# Mutational analysis of a minibinder against a pentatricopeptide repeat protein

The target was a pentatricopeptide repeat-containing protein from rosids.

Target sequence: MGNRVDEAGSLWNMVLHTHSRSISKRLFSRMISLFYHHSMPDKIIEVFADMEELCVRPDENTVKKVTRAFQELGEEEKQKLVLRRYMSKWKYIHFNGE

Starting binder sequence: PSFPERIERAMRETRAFLRTLLAVVLDVLRSVAAEVGGEDAEEARREAEREIAAFRRDLEGTERAAFAYLRRALRRHLRRQ

A model of the two together, with the target as the first chain:
Amino acid sequence: MGNRVDEAGSLWNMVLHTHSRSISKRLFSRMISLFYHHSMPDKIIEVFADMEELCVRPDENTVKKVTRAFQELGEEEKQKLVLRRYMSKWKYIHFNGE
Amino acid sequence: PSFPERIERAMRETRAFLRTLLAVVLDVLRSVAAEVGGEDAEEARREAEREIAAFRRDLEGTERAAFAYLRRALRRHLRRQ
């Protein structure tokens, strides 16, 4: 199971290096969702960095998954930066560990 | 290999990579759904199939865009000759 997910990551990187301008926002979100459901926060962050480099704006669900990945890795400053950057109405963001 | 031959190879390799990526995603999503038991099992399988369909659609869009790019590159090459 984990070996297949790592293989997906490697194939994703090959697609990204070859066809980056052809990759839709939805496909980025699909890859992040795949890694999220398999508890691979480091790979989530890698895909997110690729999105930012290509100027692809993440949707709200993707931002939530990315911020949780940073939280799981103890990267609270990066978590706050992502929220500030993509959730411009910071004071309306509901923090619900509740 | 000639430029047209390199373009054809790139198209074949693109399709192969995307089909392999889809196959891996299918295996992973179905395996996760198969681990859900009890009264939630059928809904988990339906959700996995919905996610698979969406993933396939997005990959097919990427394939179409990649092929369009490669075909444009070939057309530009042939015009320069």

All structures and binding effects described here were computed, and none was measured.

(1) The binder mutations V28L+D58H lowered predicted affinity relative to the starting design, which remained the running best. V28L enlarged a hydrophobic side chain in helix 1, and D58H removed a negative charge from helix 2. Neither design could be placed reliably on the target, so no contacts explained the loss, and the two effects could not be separated.

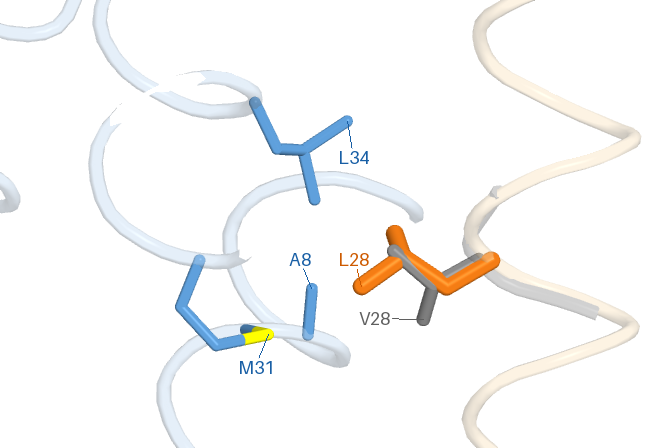
V28L near target A8, M31 and L34, with the old binder laid onto the new pose (old side chain gray, new side chain orange, target residues blue). In every panel, a dashed line is a polar contact in that particular model; some don't hold up in repeat predictions, and the text doesn't count them.

(2) L18P, in helix 1, was predicted to be deleterious. The binding position was uncertain both before and after. Proline lacks the backbone amide hydrogen that a helix uses for hydrogen bonding, so it may have distorted the binder itself.

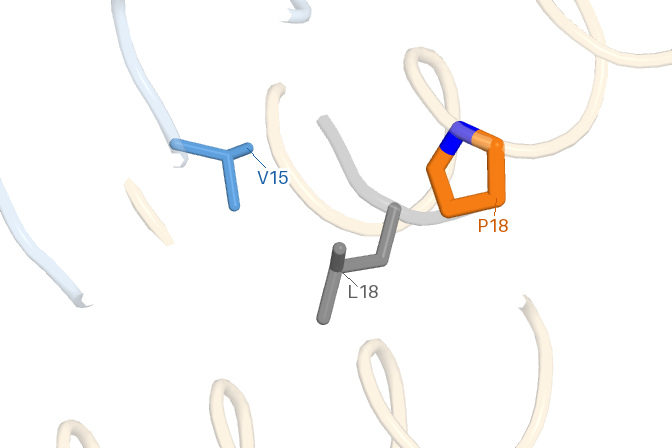
L18P and target V15.

(3) Y69E was predicted to be neutral and was not kept. It exchanged an aromatic ring in helix 2 for a carboxylate, but neither version had a dependable binding geometry from which to interpret the result.

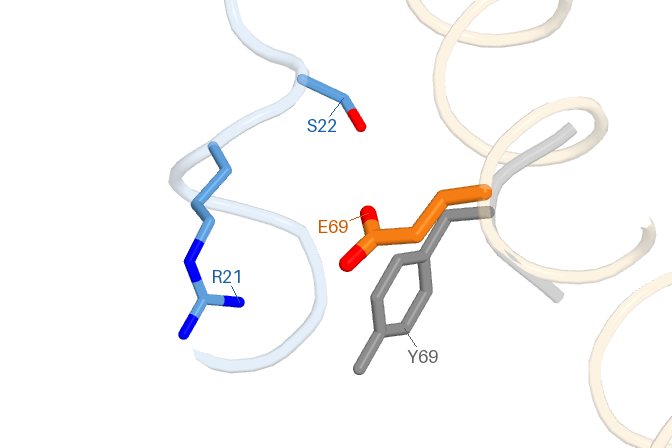
Y69E with target R21 and S22.

(4) The D27Y mutant was predicted to bind more weakly than the starting design. A small acidic residue in helix 1 became a bulky, neutral one. Either the lost charge or the added size could have mattered, as the placement of both designs was unresolved.

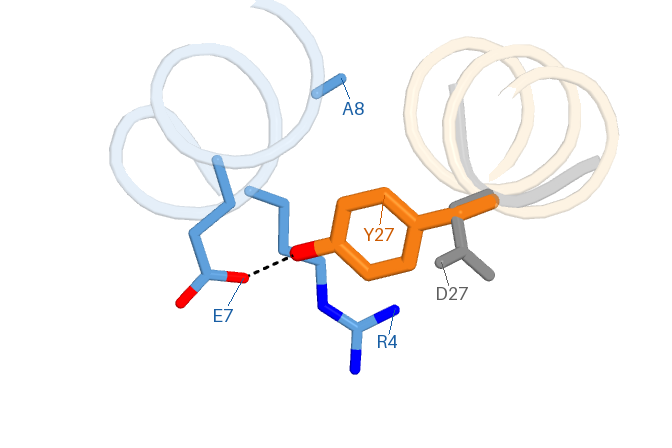
D27Y near target R4, E7 and A8, with the old binder laid onto the new pose.

(5) With E35R, the modelled interface improved, and this mutant became the running best. After this charge reversal in helix 1, the binder had a defined position on the target, although R35 itself only grazed target M1. So faint a contact hardly explained the gain, and a broader electrostatic effect was one possibility.

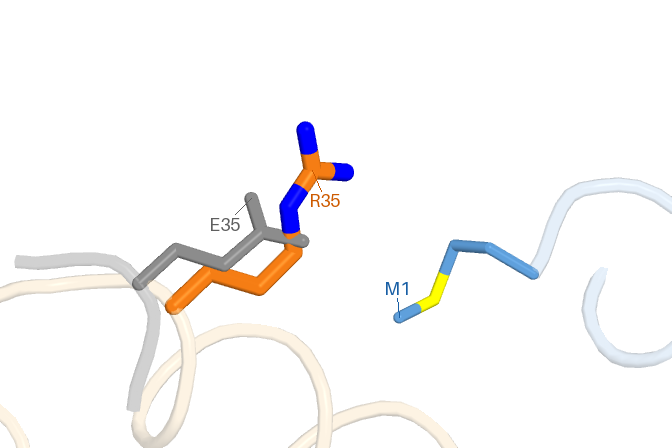
E35R and target M1.

(6) Adding A54K to the E35R design weakened the modelled interaction. Binder A54, in helix 2, had been in marginal contact with target R30, whereas the mutant could not be positioned with confidence. A long, positively charged lysine beside that arginine may have caused repulsion or crowding.

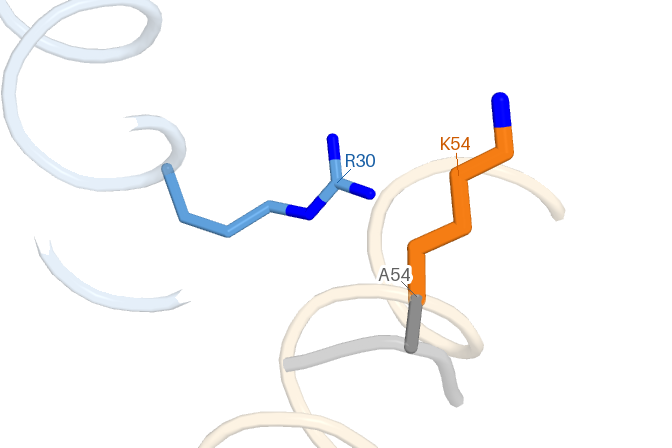
A54K and target R30.

(7) Predicted affinity was lower for A23T+A66V. Binder A23, in helix 1, had just reached target R4, while A66, in helix 2, had rested against target H19 and made a backbone hydrogen bond to target S22. The mutant had no reliable placement. Both new side chains were β-branched, making them bulkier and less suited to a helix than alanine, and either could have been responsible.

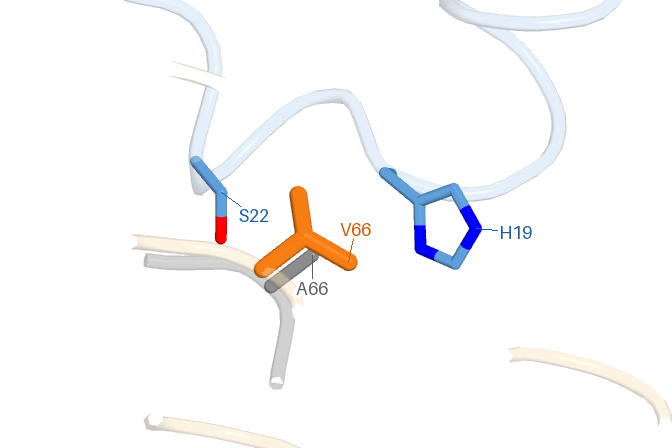
A66V with target H19 and S22.

(8) F55E+L70S caused the modelled interface to deteriorate sharply. In helix 2, binder F55 had nestled against target L27, R30 and M31, while L70 had only brushed target H19. The mutant lacked a well-defined binding mode. Placing a carboxylate against leucine and methionine seemed the likelier cause, since burying a charge is costly, but a contribution from L70S could not be excluded.

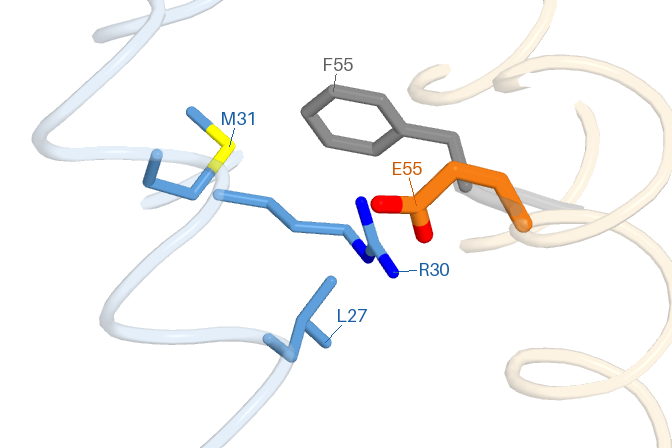
F55E near target L27, R30 and M31, with the mutant laid onto the earlier design's pose.

(9) L21Q was predicted to be strongly deleterious. Binder L21, in helix 1, had lain against target A8 and L11, and without it no trustworthy complex was obtained. Glutamine is close to leucine in size, which suggested that the difficulty lay in pressing a polar amide against nonpolar side chains that could not hydrogen-bond to it.

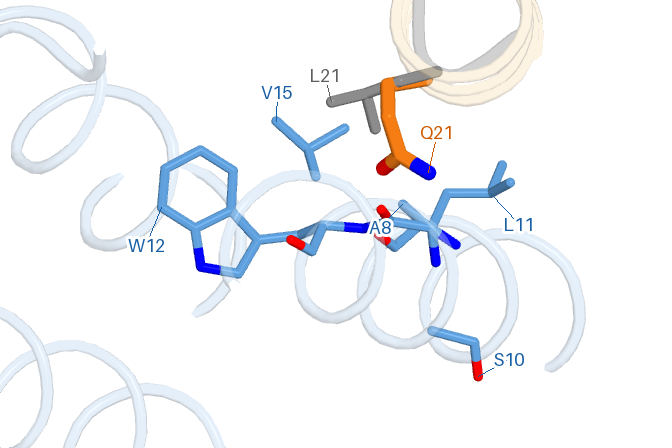
L21Q near target A8, L11, W12 and V15, with the mutant laid onto the earlier design's pose.

(10) The V28L+V32L mutant was predicted to bind far more tightly, and both helix 1 mutations joined E35R in the running best. Binder L28 kept the valine's contacts with target R4, V5 and H38, and added packing against target L34 and a backbone hydrogen bond to H38. Binder L32 reached target H37 as well as H38, which V32 had already contacted. Elsewhere, packing was lost between binder V24 and target L11, and between binder D27 and target R4. Leucine reaches farther than valine and favors helices more, so the pair probably filled this part of the site better. Neither mutation was tested alone, but the result suggested that the loss in mutant 1 came from D58H or from the different background.

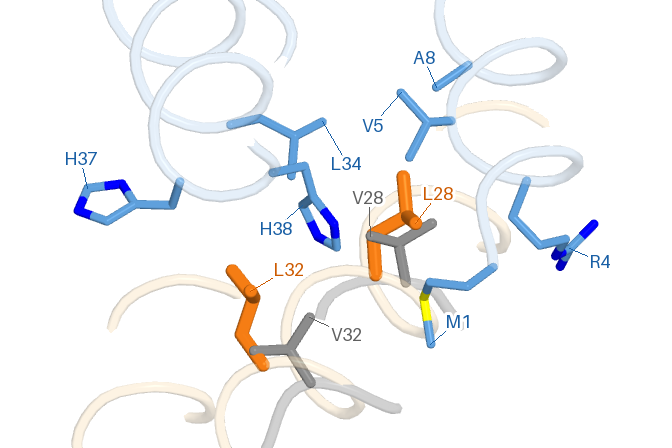
V28L+V32L with target R4, V5, L34, H37 and H38.

(11) Predicted affinity was much lower with V24Q+F55I. Binder V24 had sat against target R4, E7 and A8, and F55 against target L27, R30 and M31, but the mutant's position was uncertain. Isoleucine preserved hydrophobicity at position 55, so the size or flat shape of the ring may have mattered. A longer, polar residue at position 24 could equally have done the damage.

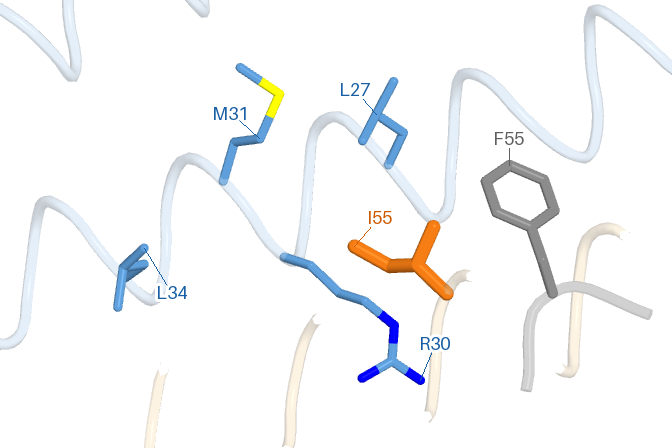
F55I with target L27, R30, M31 and L34.

(12) A65S left predicted affinity essentially unchanged and was not carried forward. The serine, in helix 2, retained the alanine's packing against target S22 and added a hydrogen bond to it, while binder S31 lost its contact with target M1. These changes may have cancelled, or the new bond may simply have replaced one to water.

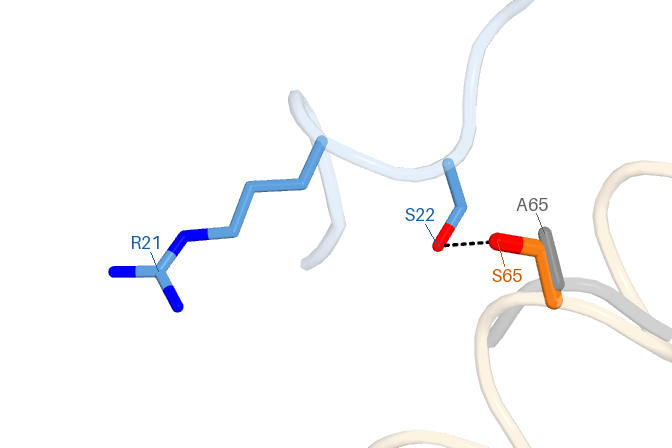
A65S with target R21 and S22.

(13) The modelled interaction became far weaker with F17W+F55N. Binder F17, in helix 1, had leaned on target M14, and F55 had covered target L27, R30 and M31. No dependable arrangement emerged for the mutant. Tryptophan may have been too large, or asparagine too small and polar. Every mutant lacking F55 had suffered a large predicted loss, which implicated that residue, although each also carried a second mutation.

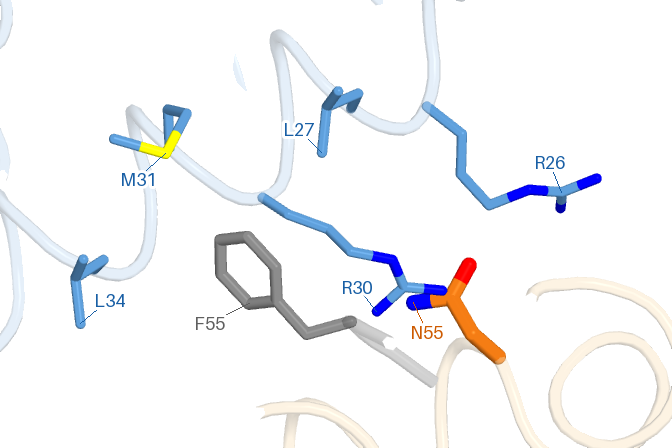
F55N near target L27, R30 and M31, with the mutant laid onto the earlier design's pose.

(14) F17R was predicted to be beneficial and entered the running best. Binder R17 contacted target M14 just as the phenylalanine had, so the contacts did not account for the gain. An aromatic ring was evidently dispensable here, perhaps because the flexible aliphatic stem of arginine could also lie along methionine.

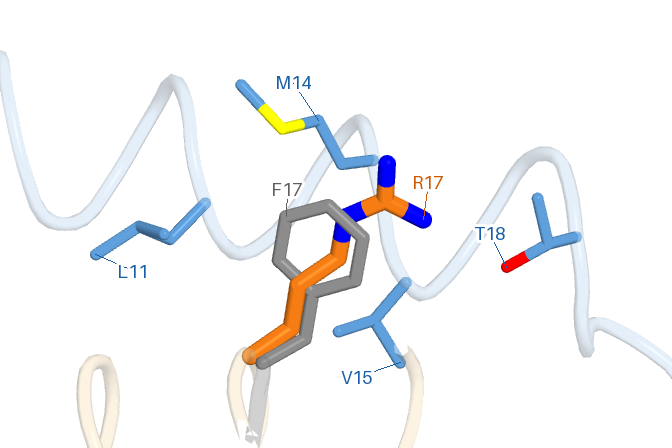
F17R with target L11, M14, V15 and T18.

(15) Predicted affinity was higher with R17L+Y69R, which became the running best. Where binder R17 had met only target M14, L17 also engaged target L11 and V15, and binder V24 regained its contact with L11. In helix 2, R69 lay against target R21 as the tyrosine had, despite their like charges. A closer fit of leucine to the nonpolar patch was a plausible explanation, but its effect was not isolated from that of Y69R.

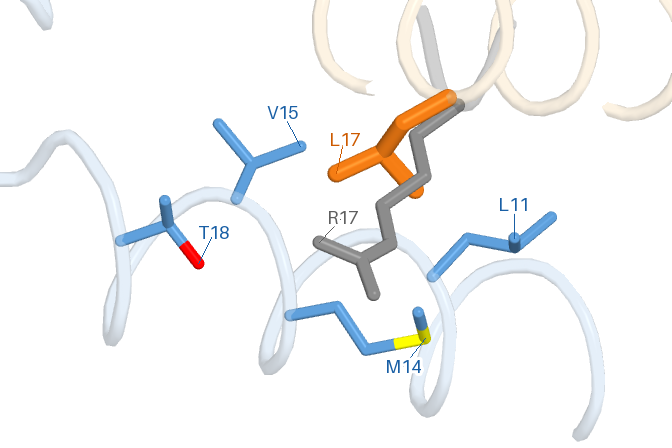
R17L with target L11, M14, V15 and T18.

(16) L29Y made no appreciable difference to the strength of the modelled interaction and was not retained. Binder L29, in helix 1, had contacted target L34, and the tyrosine extended to target H37 as well. The extra contact may have been offset by the cost of accommodating a larger, more polar side chain.

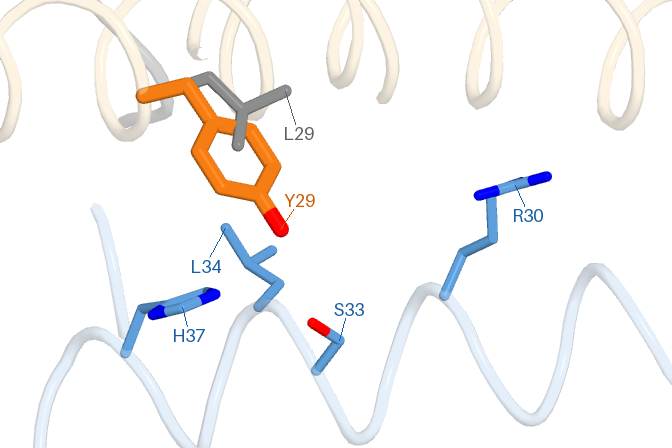
L29Y with target R30, S33, L34 and H37.

The best design overall was mutant 15, which differed from the start by F17L+V28L+V32L+E35R+Y69R. It was predicted to bind far more tightly than the starting design, and its interface was modelled with confidence.

Final binder sequence: PSFPERIERAMRETRALLRTLLAVVLDLLRSLAARVGGEDAEEARREAEREIAAFRRDLEGTERAAFARLRRALRRHLRRQ

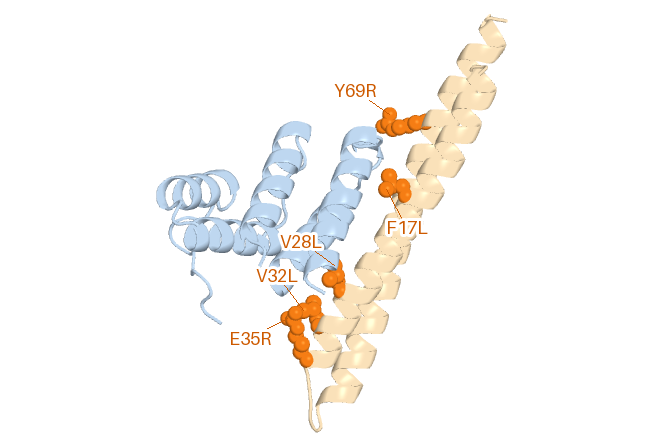
The final complex, with the target in pale blue, the binder in pale orange and the side chains that differ from the start as orange spheres.

Against this target, the predictions favored an aliphatic face along binder helix 1. Binder L17, L18, L21 and V24 covered the target helix around A8, L11, W12, M14 and V15, and leucines at 28 and 32, preferred as a pair to valines, extended that face to target L34, H37 and H38. On helix 2, they favored keeping phenylalanine at 55 against target L27, R30 and M31. Polar contacts accompanied this core: binder D27 formed a salt bridge with target R4, binder D58 paired with target R26 and R30, and binder T14 and T62 hydrogen-bonded to target H19 and the backbone of target S22, respectively. The salt bridges offered a possible reason for the losses in mutants 1 and 4, and argued for keeping both aspartates. Arginine was favored over glutamate at 35 for reasons the contacts did not reveal, while positions 29, 65 and 69 tolerated the alternatives tried.

The predictions disfavored proline at binder position 18, a polar residue at 21 and lysine at 54, beside target R30. On the less direct evidence of paired mutations, they also disfavored replacing F55, placing glutamine at 24 and enlarging A23 and A66 together. Added contacts at 29 or 65 brought no predicted benefit, and the largest predicted gain came with fuller hydrophobic packing from helix 1.